# Mutations at the interface of a nanobody and a muconolactone isomerase domain protein

The target is a muconolactone isomerase domain-containing protein from a Rhodospirillaceae bacterium.

Target sequence: MIYMIEAKIDYNLIDQEALPAILEAEWKISDELHASGRMLGIWRKANAKGVVAIWNMPDHDAVSDQIRAMPLYPYFSEVAVTPLVAHPRFPQYCEPPQDAD

Starting nanobody, numbered sequentially along the chain: QVQLVESGGGLVQPGGSLRLSCAASGITSDFSLMGWYRQAPGKQRELVARSDNYGDTKYADSVKGRFTISRDNDKSTVYLQMNSLKPEDTAVYYCNIFALLLYSPDYTFSWGQGTQVTVSS

The two are predicted to dock like this:
């Protein structure tokens, strides 16, 4: 199933000395999600204070567990999860795996 | 090659004022978090105040109402106006920057060398 994940980051919540290590850990997990087909894309918001990602997960519990496991999770001021379906007119532009690994 | 140049420290009597400056050079950023930390002898470094380039700020409780952080984004400079200074404000004050580019994975994280603030009668 395909999910749009929208996260806002409040950098004022982060211990600034820990910030480089938190970011590197976040990026490593994102690489792992992409390599396993669980993340199809990720974009930085133009104000640099968040991301939008497209995840491919088996269910809502998998999405919730993964969000809570992200190193930046304690510092998300907002998180939105929107389930998506392929647009029926343009399915060829929506090429996700049917089953998330 | 980021360089942080701190200035404005010194000796002041209780109730006095100082203004710290920190100029960052050799940096281009789309988002930056700049601020002041302090370390007294035998203590851990602690946040004093910080501001992002959108004007969101954070202050330590011990300085609220006495200290004001401000930024000149065109000069990549952060200022700390310290009023009503107390002996417990005595410390080395360090500038810090965290900065991002929108279209690069690169980031900057750097500390200044520090400037001494001494509040003594």
């Amino acid at each position: 199933m395909i999910y749009m994940i929208e996260a806002k980051i409040d950098y004022n919540l982060i211990d600034q000395e820990a910030l480089p290590a938190i970011l590197e850990a976040e990026w490593k997990i994102s690489d792992e999600l992409h390599a396993s087909g669980r993340m199809l894309g990720i974009w930085r918001k133009a104000n640099a204070k968040g991301v939008v990602a497209i995840w491919n997960m088996p269910d809502h519990d998998a999405v919730s567990d993964q969000i809570r496991a992200m190193p930046l999770y304690p510092y998300f001021s907002e998180v939105a999860v929107t389930p998506l379906v392929a647009h029926p007119r343009f399915p060829q532009y929506c090429e996700p795996p049917q089953d998330a690994d | 090659q980021v360089q942080l140049v701190e200035s404005g420290g010194g000796l002041v009597q209780p109730g006095g004022s100082l203004r710290l400056s920190c100029a960052a050079s050799g940096i281009t950023s789309d988002f930056s978090l700049m601020g002041w930390y302090r370390q007294a002898p035998g203590k851990q470094r602690e946040l004093v105040a910080r501001s992002d380039n959108y004007g969101d700020t954070k202050y330590a409780d011990s300085v609220k109402g006495r200290f004001t952080i401000s930024r000149d984004n065109d000069k990549s400079t952060v200022y700390l106006q310290m009023n009503s200074l107390k002996p417990e404000d005595t410390a080395v004050y360090y500038c810090n920057i965290f900065a991002l580019l929108l279209y690069s994975p690169d980031y900057t994280f750097s500390w200044g060398q520090g400037t001494q603030v001494t509040v003594s009668s």

All structures and changes in binding described here are computed, not measured.

(1) Judged against the starting design, which is the first incumbent, the F98Y variant's predicted hold on the target is about as firm. Binder Phe98, in CDR3, packs against target Tyr11, Leu19 and Leu23, and tyrosine does the same without finding a partner for its hydroxyl. Elsewhere, the backbone of binder Thr57 gains a hydrogen bond to target Asn12 and binder Leu100 meets target Arg44 and Ala48, while binder Tyr107 loses its hydrogen bond to target Glu24. This hydrophobic patch appears to accept either ring, and Phe98 stays.

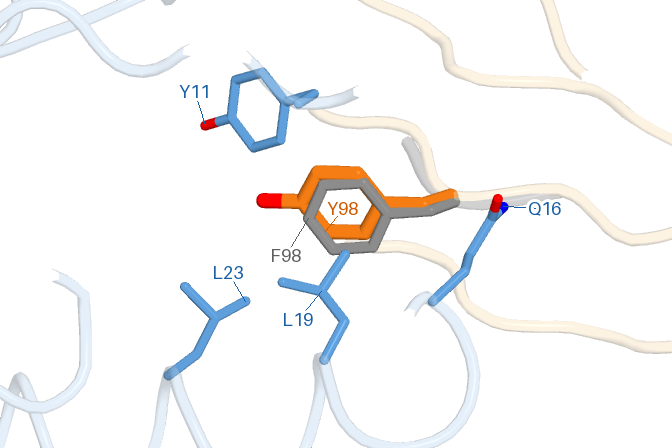
F98Y beside target Tyr11, Gln16, Leu19 and Leu23, with the old side chain in gray, the new one in orange and the target's residues in blue. The close-ups each come from a single predicted structure, whose polar contacts are dashed; the text counts only contacts that most of the models share.

(2) Introducing N96D brings a predicted decline in binding. Binder Asn96, at the base of CDR3, packs on target Gln16 and hydrogen-bonds to it, as does the aspartate that replaces it. Binder Arg50 now also packs on Gln16, but framework Tyr37 loses its hydrogen bond to that residue. Aspartate carries a charge and cannot donate a side-chain hydrogen bond, so it plausibly fits this polar network less well than a neutral amide. Asn96 is retained.

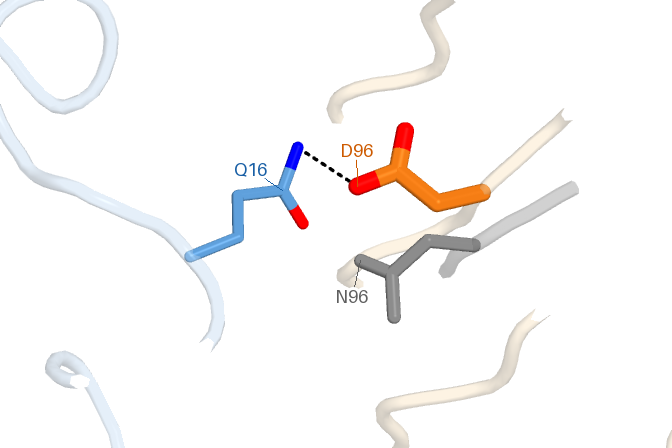
N96D and target Gln16.

(3) The mutation F109Y increases the binder's predicted affinity for the target. Binder Phe109, in CDR3, lies against target Gln16, Glu17 and Pro20. Tyrosine keeps the packing on Gln16 and Pro20, gives up that on Glu17, and forms a hydrogen bond to the Gln16 backbone. The backbone of binder Leu102 also gains a hydrogen bond to target Arg44. The likely advantage in this setting is a hydroxyl that reaches a polar partner while the ring still covers the proline. This variant becomes the incumbent.

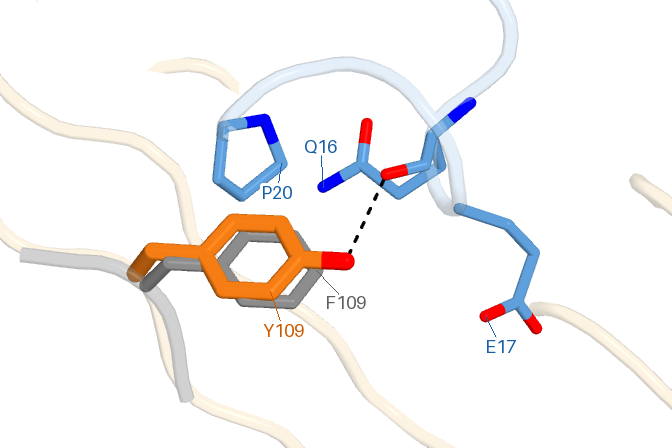
F109Y with target Gln16, Glu17 and Pro20.

(4) The S29D+Y109F variant, built from the new incumbent, is predicted to be the weaker binder. Binder position 29, in CDR1, makes no steady contact as either serine or aspartate. Phe109 regains its packing on target Glu17 but cannot hydrogen-bond to the Gln16 backbone, and the bond from binder Leu102 to target Arg44 disappears too, although binder Leu100 picks up target Tyr11. Reversal of the previous gain is the simplest reading, but a contribution from Asp29 cannot be excluded. Neither mutation is kept.

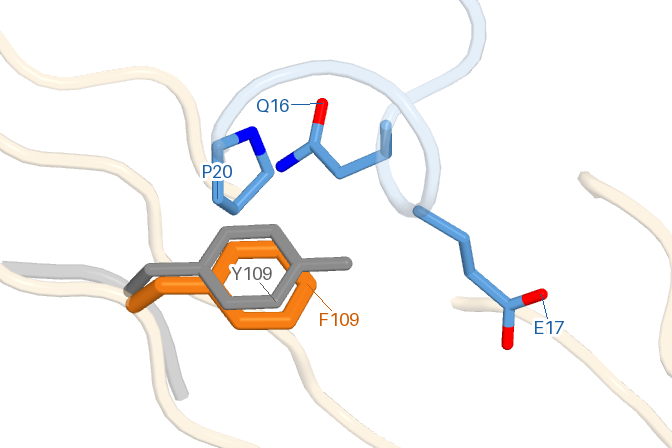
Y109F with target Gln16, Glu17 and Pro20.

(5) The S29D+L101S variant is expected to associate with the target about as readily as the incumbent. Asp29 again has no steady partner. Binder Leu101, in CDR3, hydrogen-bonds to target Arg44 through its backbone, and serine preserves this bond, which suggests that the side chain matters little. Binder Leu100 gains packing on target Tyr11 and Ala48, while binder Leu102 loses its backbone bond to Arg44. The incumbent stands, and the tolerance of Asp29 here points to Y109F as the more probable cause of the preceding decline.

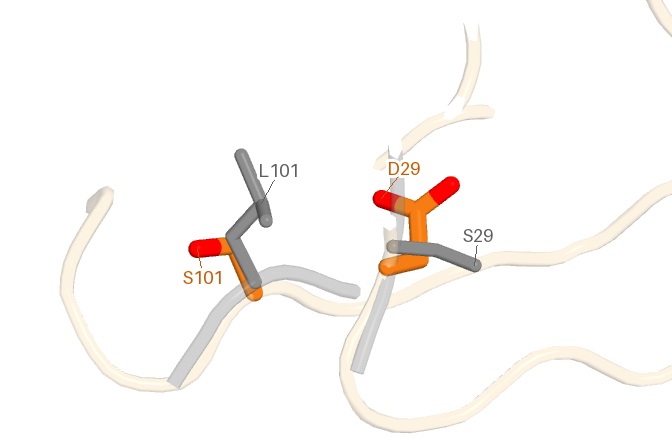
L101S and S29D, with no target residue near enough to be drawn.

(6) With F31L, the modelled hold on the target is looser than the incumbent's. Binder Phe31, in CDR1, packs against target Tyr11, Ala48 and Lys49. Leucine reaches the same residues, and binder Leu33 adds a contact with target Asn12, so the contacts do not explain the decline. The smaller side chain may fill the space less well in this particular design. Phe31 remains.

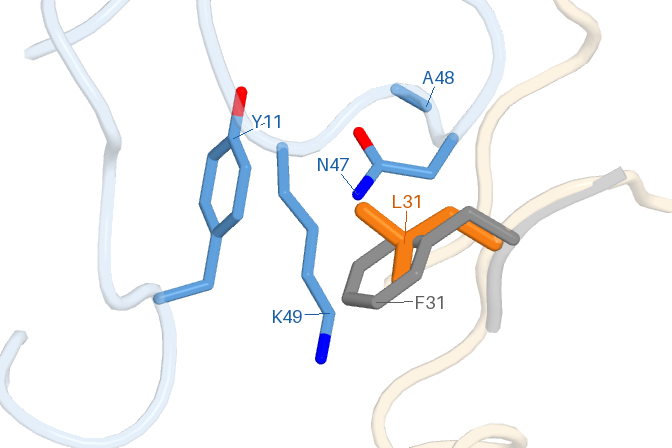
F31L among target Tyr11, Asn47, Ala48 and Lys49.

(7) Introducing L101G+L102R yields a computed improvement in binding. Before the change, both CDR3 leucines hydrogen-bond to target Arg44 through their backbones, and Leu102 packs on target Arg44, Ala46 and Ala48. Afterwards, Gly101 only grazes Arg44 and Arg102 only grazes Ala46. Binder Leu100 now packs against target Tyr11, Arg44 and Ala48, while binder Lys58 loses its hold on target Asn12. Glycine may let the loop settle with Leu100 in the hydrophobic role, and arginine suits an exposed position better than leucine does. However, similar Leu100 contacts arose in variants 1 and 5 without benefit, and neither mutation is tested alone, so the cause is uncertain. Both pass into the new incumbent.

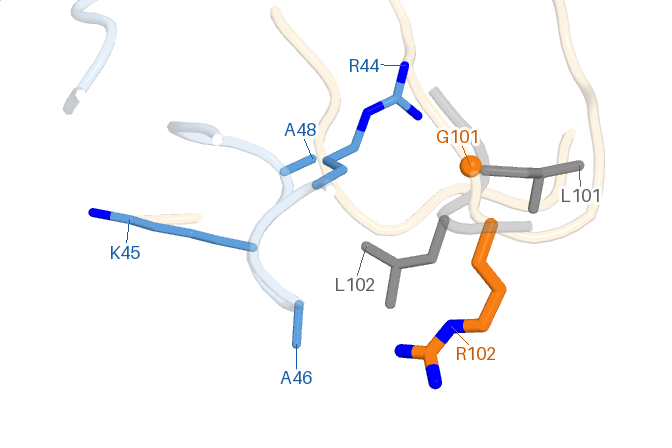
L101G and L102R near target Arg44, Lys45, Ala46 and Ala48.

(8) The triple mutation L33I+L100A+Y109R sharply decreases predicted affinity. The variant cannot be placed reliably on the target, so only the former contacts can be described. Binder Leu33, in CDR1, packs on target Tyr11 and Gln16; binder Leu100 covers target Tyr11, Arg44 and Ala48; and binder Tyr109 engages target Gln16 and Pro20. Isoleucine moves the side-chain branch closer to the backbone, alanine removes most of a hydrophobic contact, and arginine exchanges a ring for a flexible charge. Any of these could be responsible, and all are discarded.

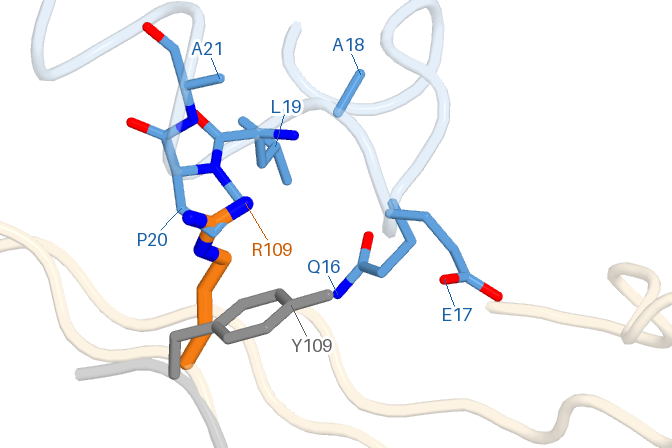
Y109R, with the variant overlaid on the earlier design's pose, beside target residues Gln16 to Ala21.

(9) The T57V+Y107D variant is predicted to be a far weaker binder than its parent. Binder position 57, in CDR2, scarcely meets target Asn12 as either threonine or valine. Binder Tyr107, in CDR3, spreads across target Pro20, Leu23, Glu24 and Trp27 and hydrogen-bonds to Glu24, whereas aspartate merely brushes Leu23 and Trp27. Binder Lys58 recovers a hydrogen bond to the target Asn12 backbone. Y107D is the likelier culprit, since it uncovers a largely hydrophobic helix face and puts a negative charge near a glutamate. The incumbent is unchanged.

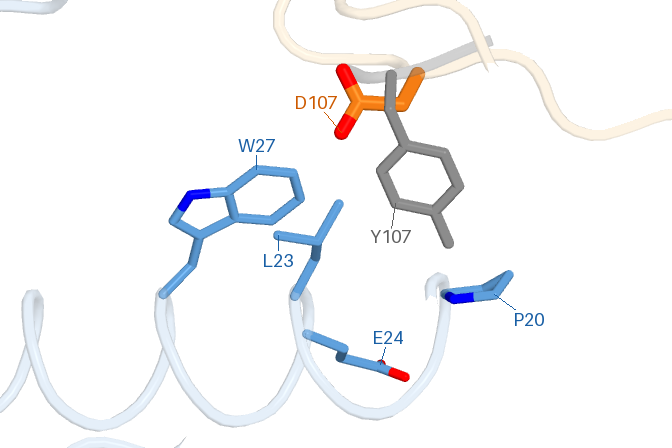
Y107D facing target Pro20, Leu23, Glu24 and Trp27.

(10) F31L, now made in the design carrying Gly101 and Arg102, gives a variant expected to associate about as readily as the incumbent. Here binder Phe31 packs on target Tyr11 and Lys49, and leucine keeps these contacts while adding target Ala48. The contrast with variant 6 suggests that the value of the ring depends on its surroundings, perhaps because binder Leu100 now also covers Tyr11 and Ala48. With no advantage, the mutation is not adopted in this round.

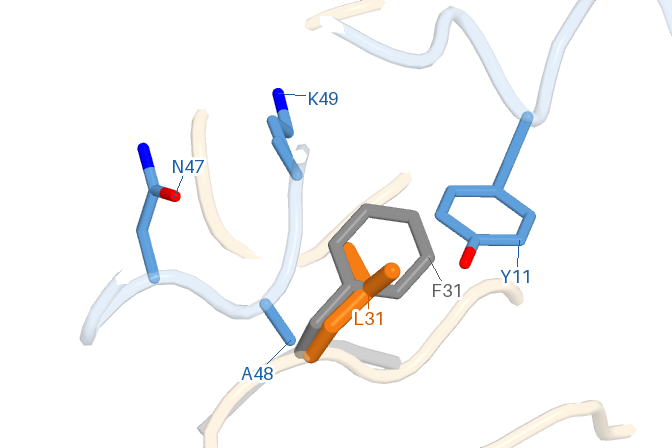
F31L with target Tyr11, Asn47, Ala48 and Lys49.

(11) Relative to the incumbent, the R50Q+L100S variant has a much looser predicted hold, and no dependable pose emerges. In the incumbent, binder Arg50, in CDR2, packs on target Asn12 and hydrogen-bonds to Asn12, Gln16 and the backbones of Asn12 and Ile14. Glutamine is shorter and uncharged, and may not reproduce this arrangement. Serine at binder position 100 removes the hydrophobic cover from target Tyr11, Arg44 and Ala48. The effects cannot be separated, although shortening Leu100 is a feature shared with variant 8. Neither mutation is carried forward.

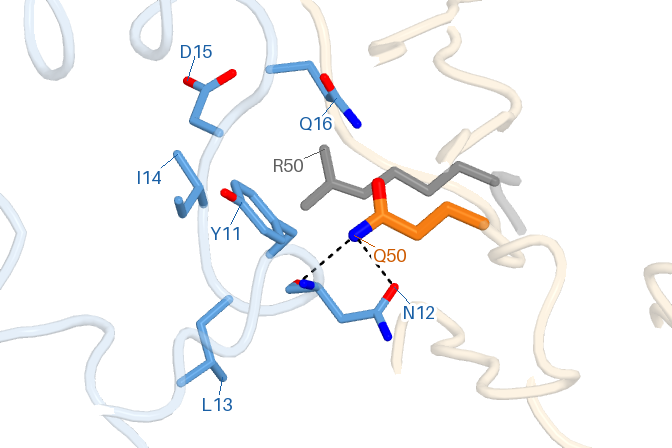
R50Q beside target residues Tyr11 to Gln16.

(12) Introducing F98Q+Y109R produces a steep fall in predicted binding, again without a trustworthy model of the complex. The variant removes the binder's Phe98 ring from target Tyr11, Leu19 and Leu23, and its Tyr109 ring from target Gln16 and Pro20. Flexible polar side chains are probably poor substitutes on these surfaces, though the share of each mutation is unknown. The incumbent keeps both aromatic residues.

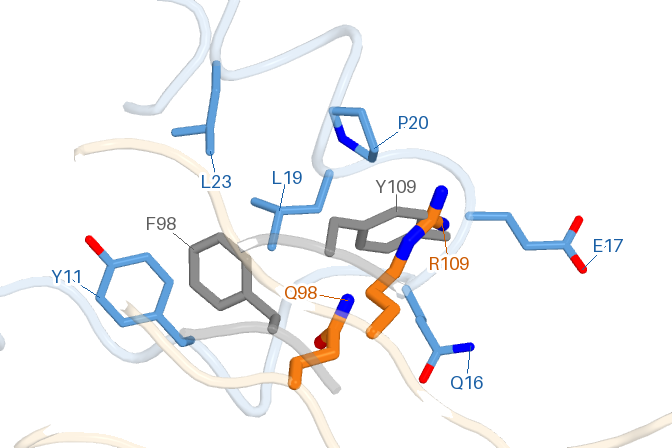
F98Q and Y109R with target Tyr11, Gln16, Glu17, Leu19, Pro20 and Leu23.

(13) The combination F31L+R50S+Y109F raises the computed affinity. Binder Leu31 packs on target Tyr11 and Lys49, as phenylalanine did. Of the former Arg50 network, Ser50 retains only a hydrogen bond to target Gln16, but binder Lys58 now bonds to the backbones of target Asn12 and Ile14, and binder Tyr37 to target Asp15. Phe109 packs on target Glu17 and Pro20 and leaves Gln16. Binder Asp56 loses a backbone bond to target Asn12, and binder Asn96 no longer packs on Gln16. One interpretation is that a small residue at position 50 lets Lys58 take over the backbone sites that arginine occupied. Since F31L and Y109F brought no gain earlier, R50S is a plausible contributor, but it is never tested alone. All three mutations enter the incumbent.

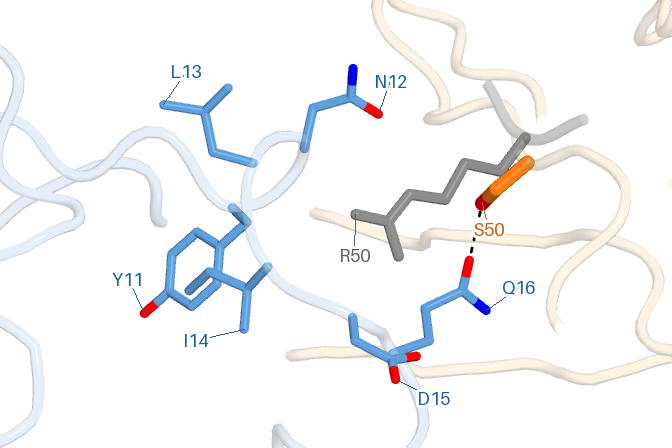
R50S beside target residues Tyr11 to Gln16.

(14) Built on this incumbent, the F98Y+Y107P variant is modelled as much the weaker binder. Its pose shifts. Binder Tyr98 keeps target Tyr11 but loses Leu19 and Leu23, and Pro107 touches only target Leu19 in place of the broad surface from Pro20 to Trp27. Binder Leu33 and Tyr37 lose contacts with target Gln16, and Tyr37 also with Asp15. New contacts from binder Leu47 and Ser50 to target Asn12, and a salt bridge from binder Lys58 to target Asp10, evidently do not compensate. Because F98Y alone was tolerated in the starting design, suspicion falls on the proline, which both removes the aromatic ring and constrains the loop. The variant is set aside.

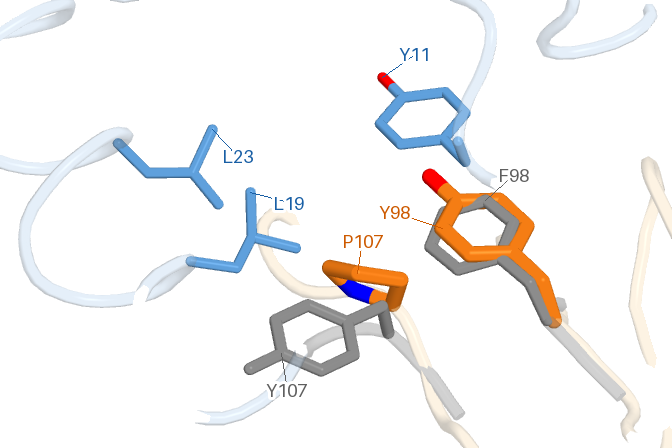
Y107P and F98Y with target Tyr11, Leu19 and Leu23, the old binder overlaid on the new pose.

(15) The Y107T+F109M variant is predicted to associate far less readily than the incumbent. Binder Thr107 packs only on target Trp27, giving up Pro20, Leu23 and Glu24. Met109 keeps target Glu17 and Pro20 and adds Gln16. Binder Phe98 gains target Pro20 but loses Tyr11, binder Leu100 loses target Ala48, and binder Lys58 loses its bond to the target Ile14 backbone. As methionine preserves the local packing, the result more probably reflects the loss of Tyr107, in line with variants 9 and 14. Neither mutation is retained.

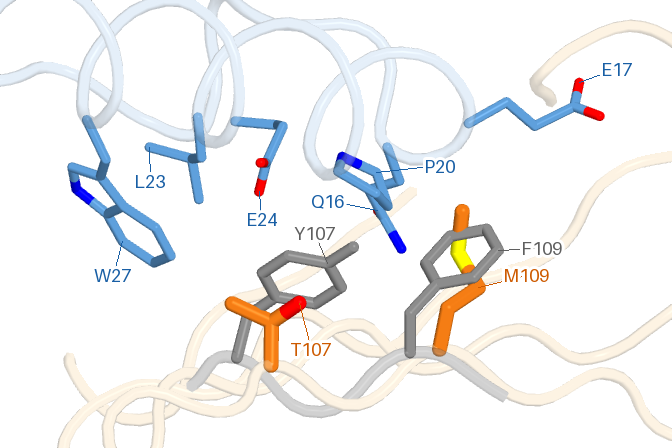
Y107T and F109M along target Gln16, Glu17, Pro20, Leu23, Glu24 and Trp27.

(16) P105W leaves the binder with a looser predicted hold than the incumbent's. Binder Pro105, in CDR3, makes only glancing contact with target Trp27, and tryptophan does no more despite its size. Binder Leu100 meanwhile loses its packing on target Arg44. The proline may help to shape the loop, so that replacing it disturbs contacts elsewhere without adding any. Pro105 is kept.

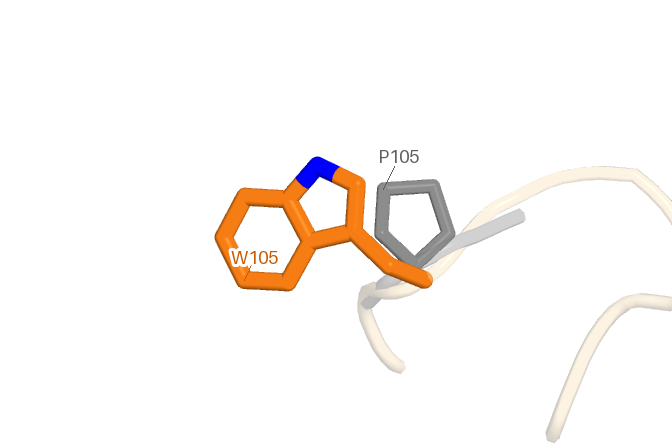
P105W, with no target residue near enough to be drawn.

The best design overall is variant 13, which has a confidently modelled interface and is predicted to bind far better than the starting nanobody. It carries F31L+R50S+L101G+L102R, with position 109 returned to phenylalanine.

Final sequence: QVQLVESGGGLVQPGGSLRLSCAASGITSDLSLMGWYRQAPGKQRELVASSDNYGDTKYADSVKGRFTISRDNDKSTVYLQMNSLKPEDTAVYYCNIFALGRYSPDYTFSWGQGTQVTVSS

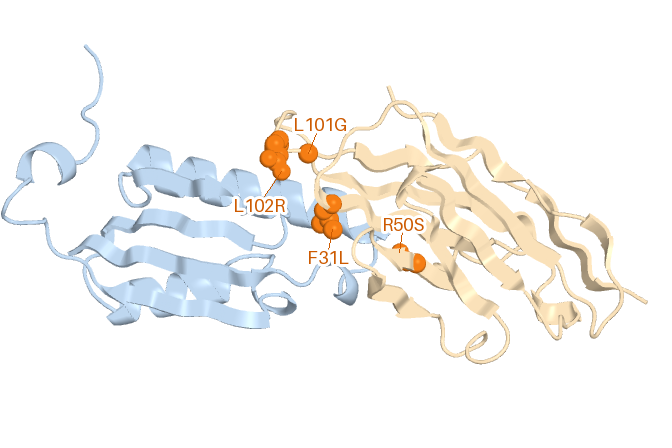
The whole final complex, with the target in pale blue, the binder in pale orange and the side chains that differ from the start as orange spheres.

The predictions favor a binder that covers the target's helical surface with large hydrophobic side chains from CDR3. The clearest case is binder Tyr107, which spans target Pro20, Leu23, Glu24 and Trp27; every variant with a smaller residue there fares far worse, although each carries a second mutation. An aromatic ring at binder position 98 suits target Tyr11, Leu19 and Leu23, and another at 109 suits Pro20, with the choice of tyrosine or phenylalanine apparently depending on context. Binder Leu100 covers target Tyr11, Arg44 and Ala48, with Leu31 and Leu33 also packing on Tyr11. In the final model, binder Gly101 and Arg102 hydrogen-bond to target Arg44 and the Ala46 backbone, respectively.

Around target Gln16, the favored partners are neutral hydrogen-bonding residues, namely binder Tyr37, Ser50 and Asn96. Binder Lys58 serves the target backbone at Asn12 and Ile14. Binder Asp52 and Asp56 pair with target Lys49 and binder Tyr54 packs beside them, although these three positions are never varied. The predictions argue against a negative charge at binder position 96, a bulky replacement for Pro105, and combinations that shrink Tyr107 or Leu100 or put flexible polar residues in place of the rings at 98 and 109.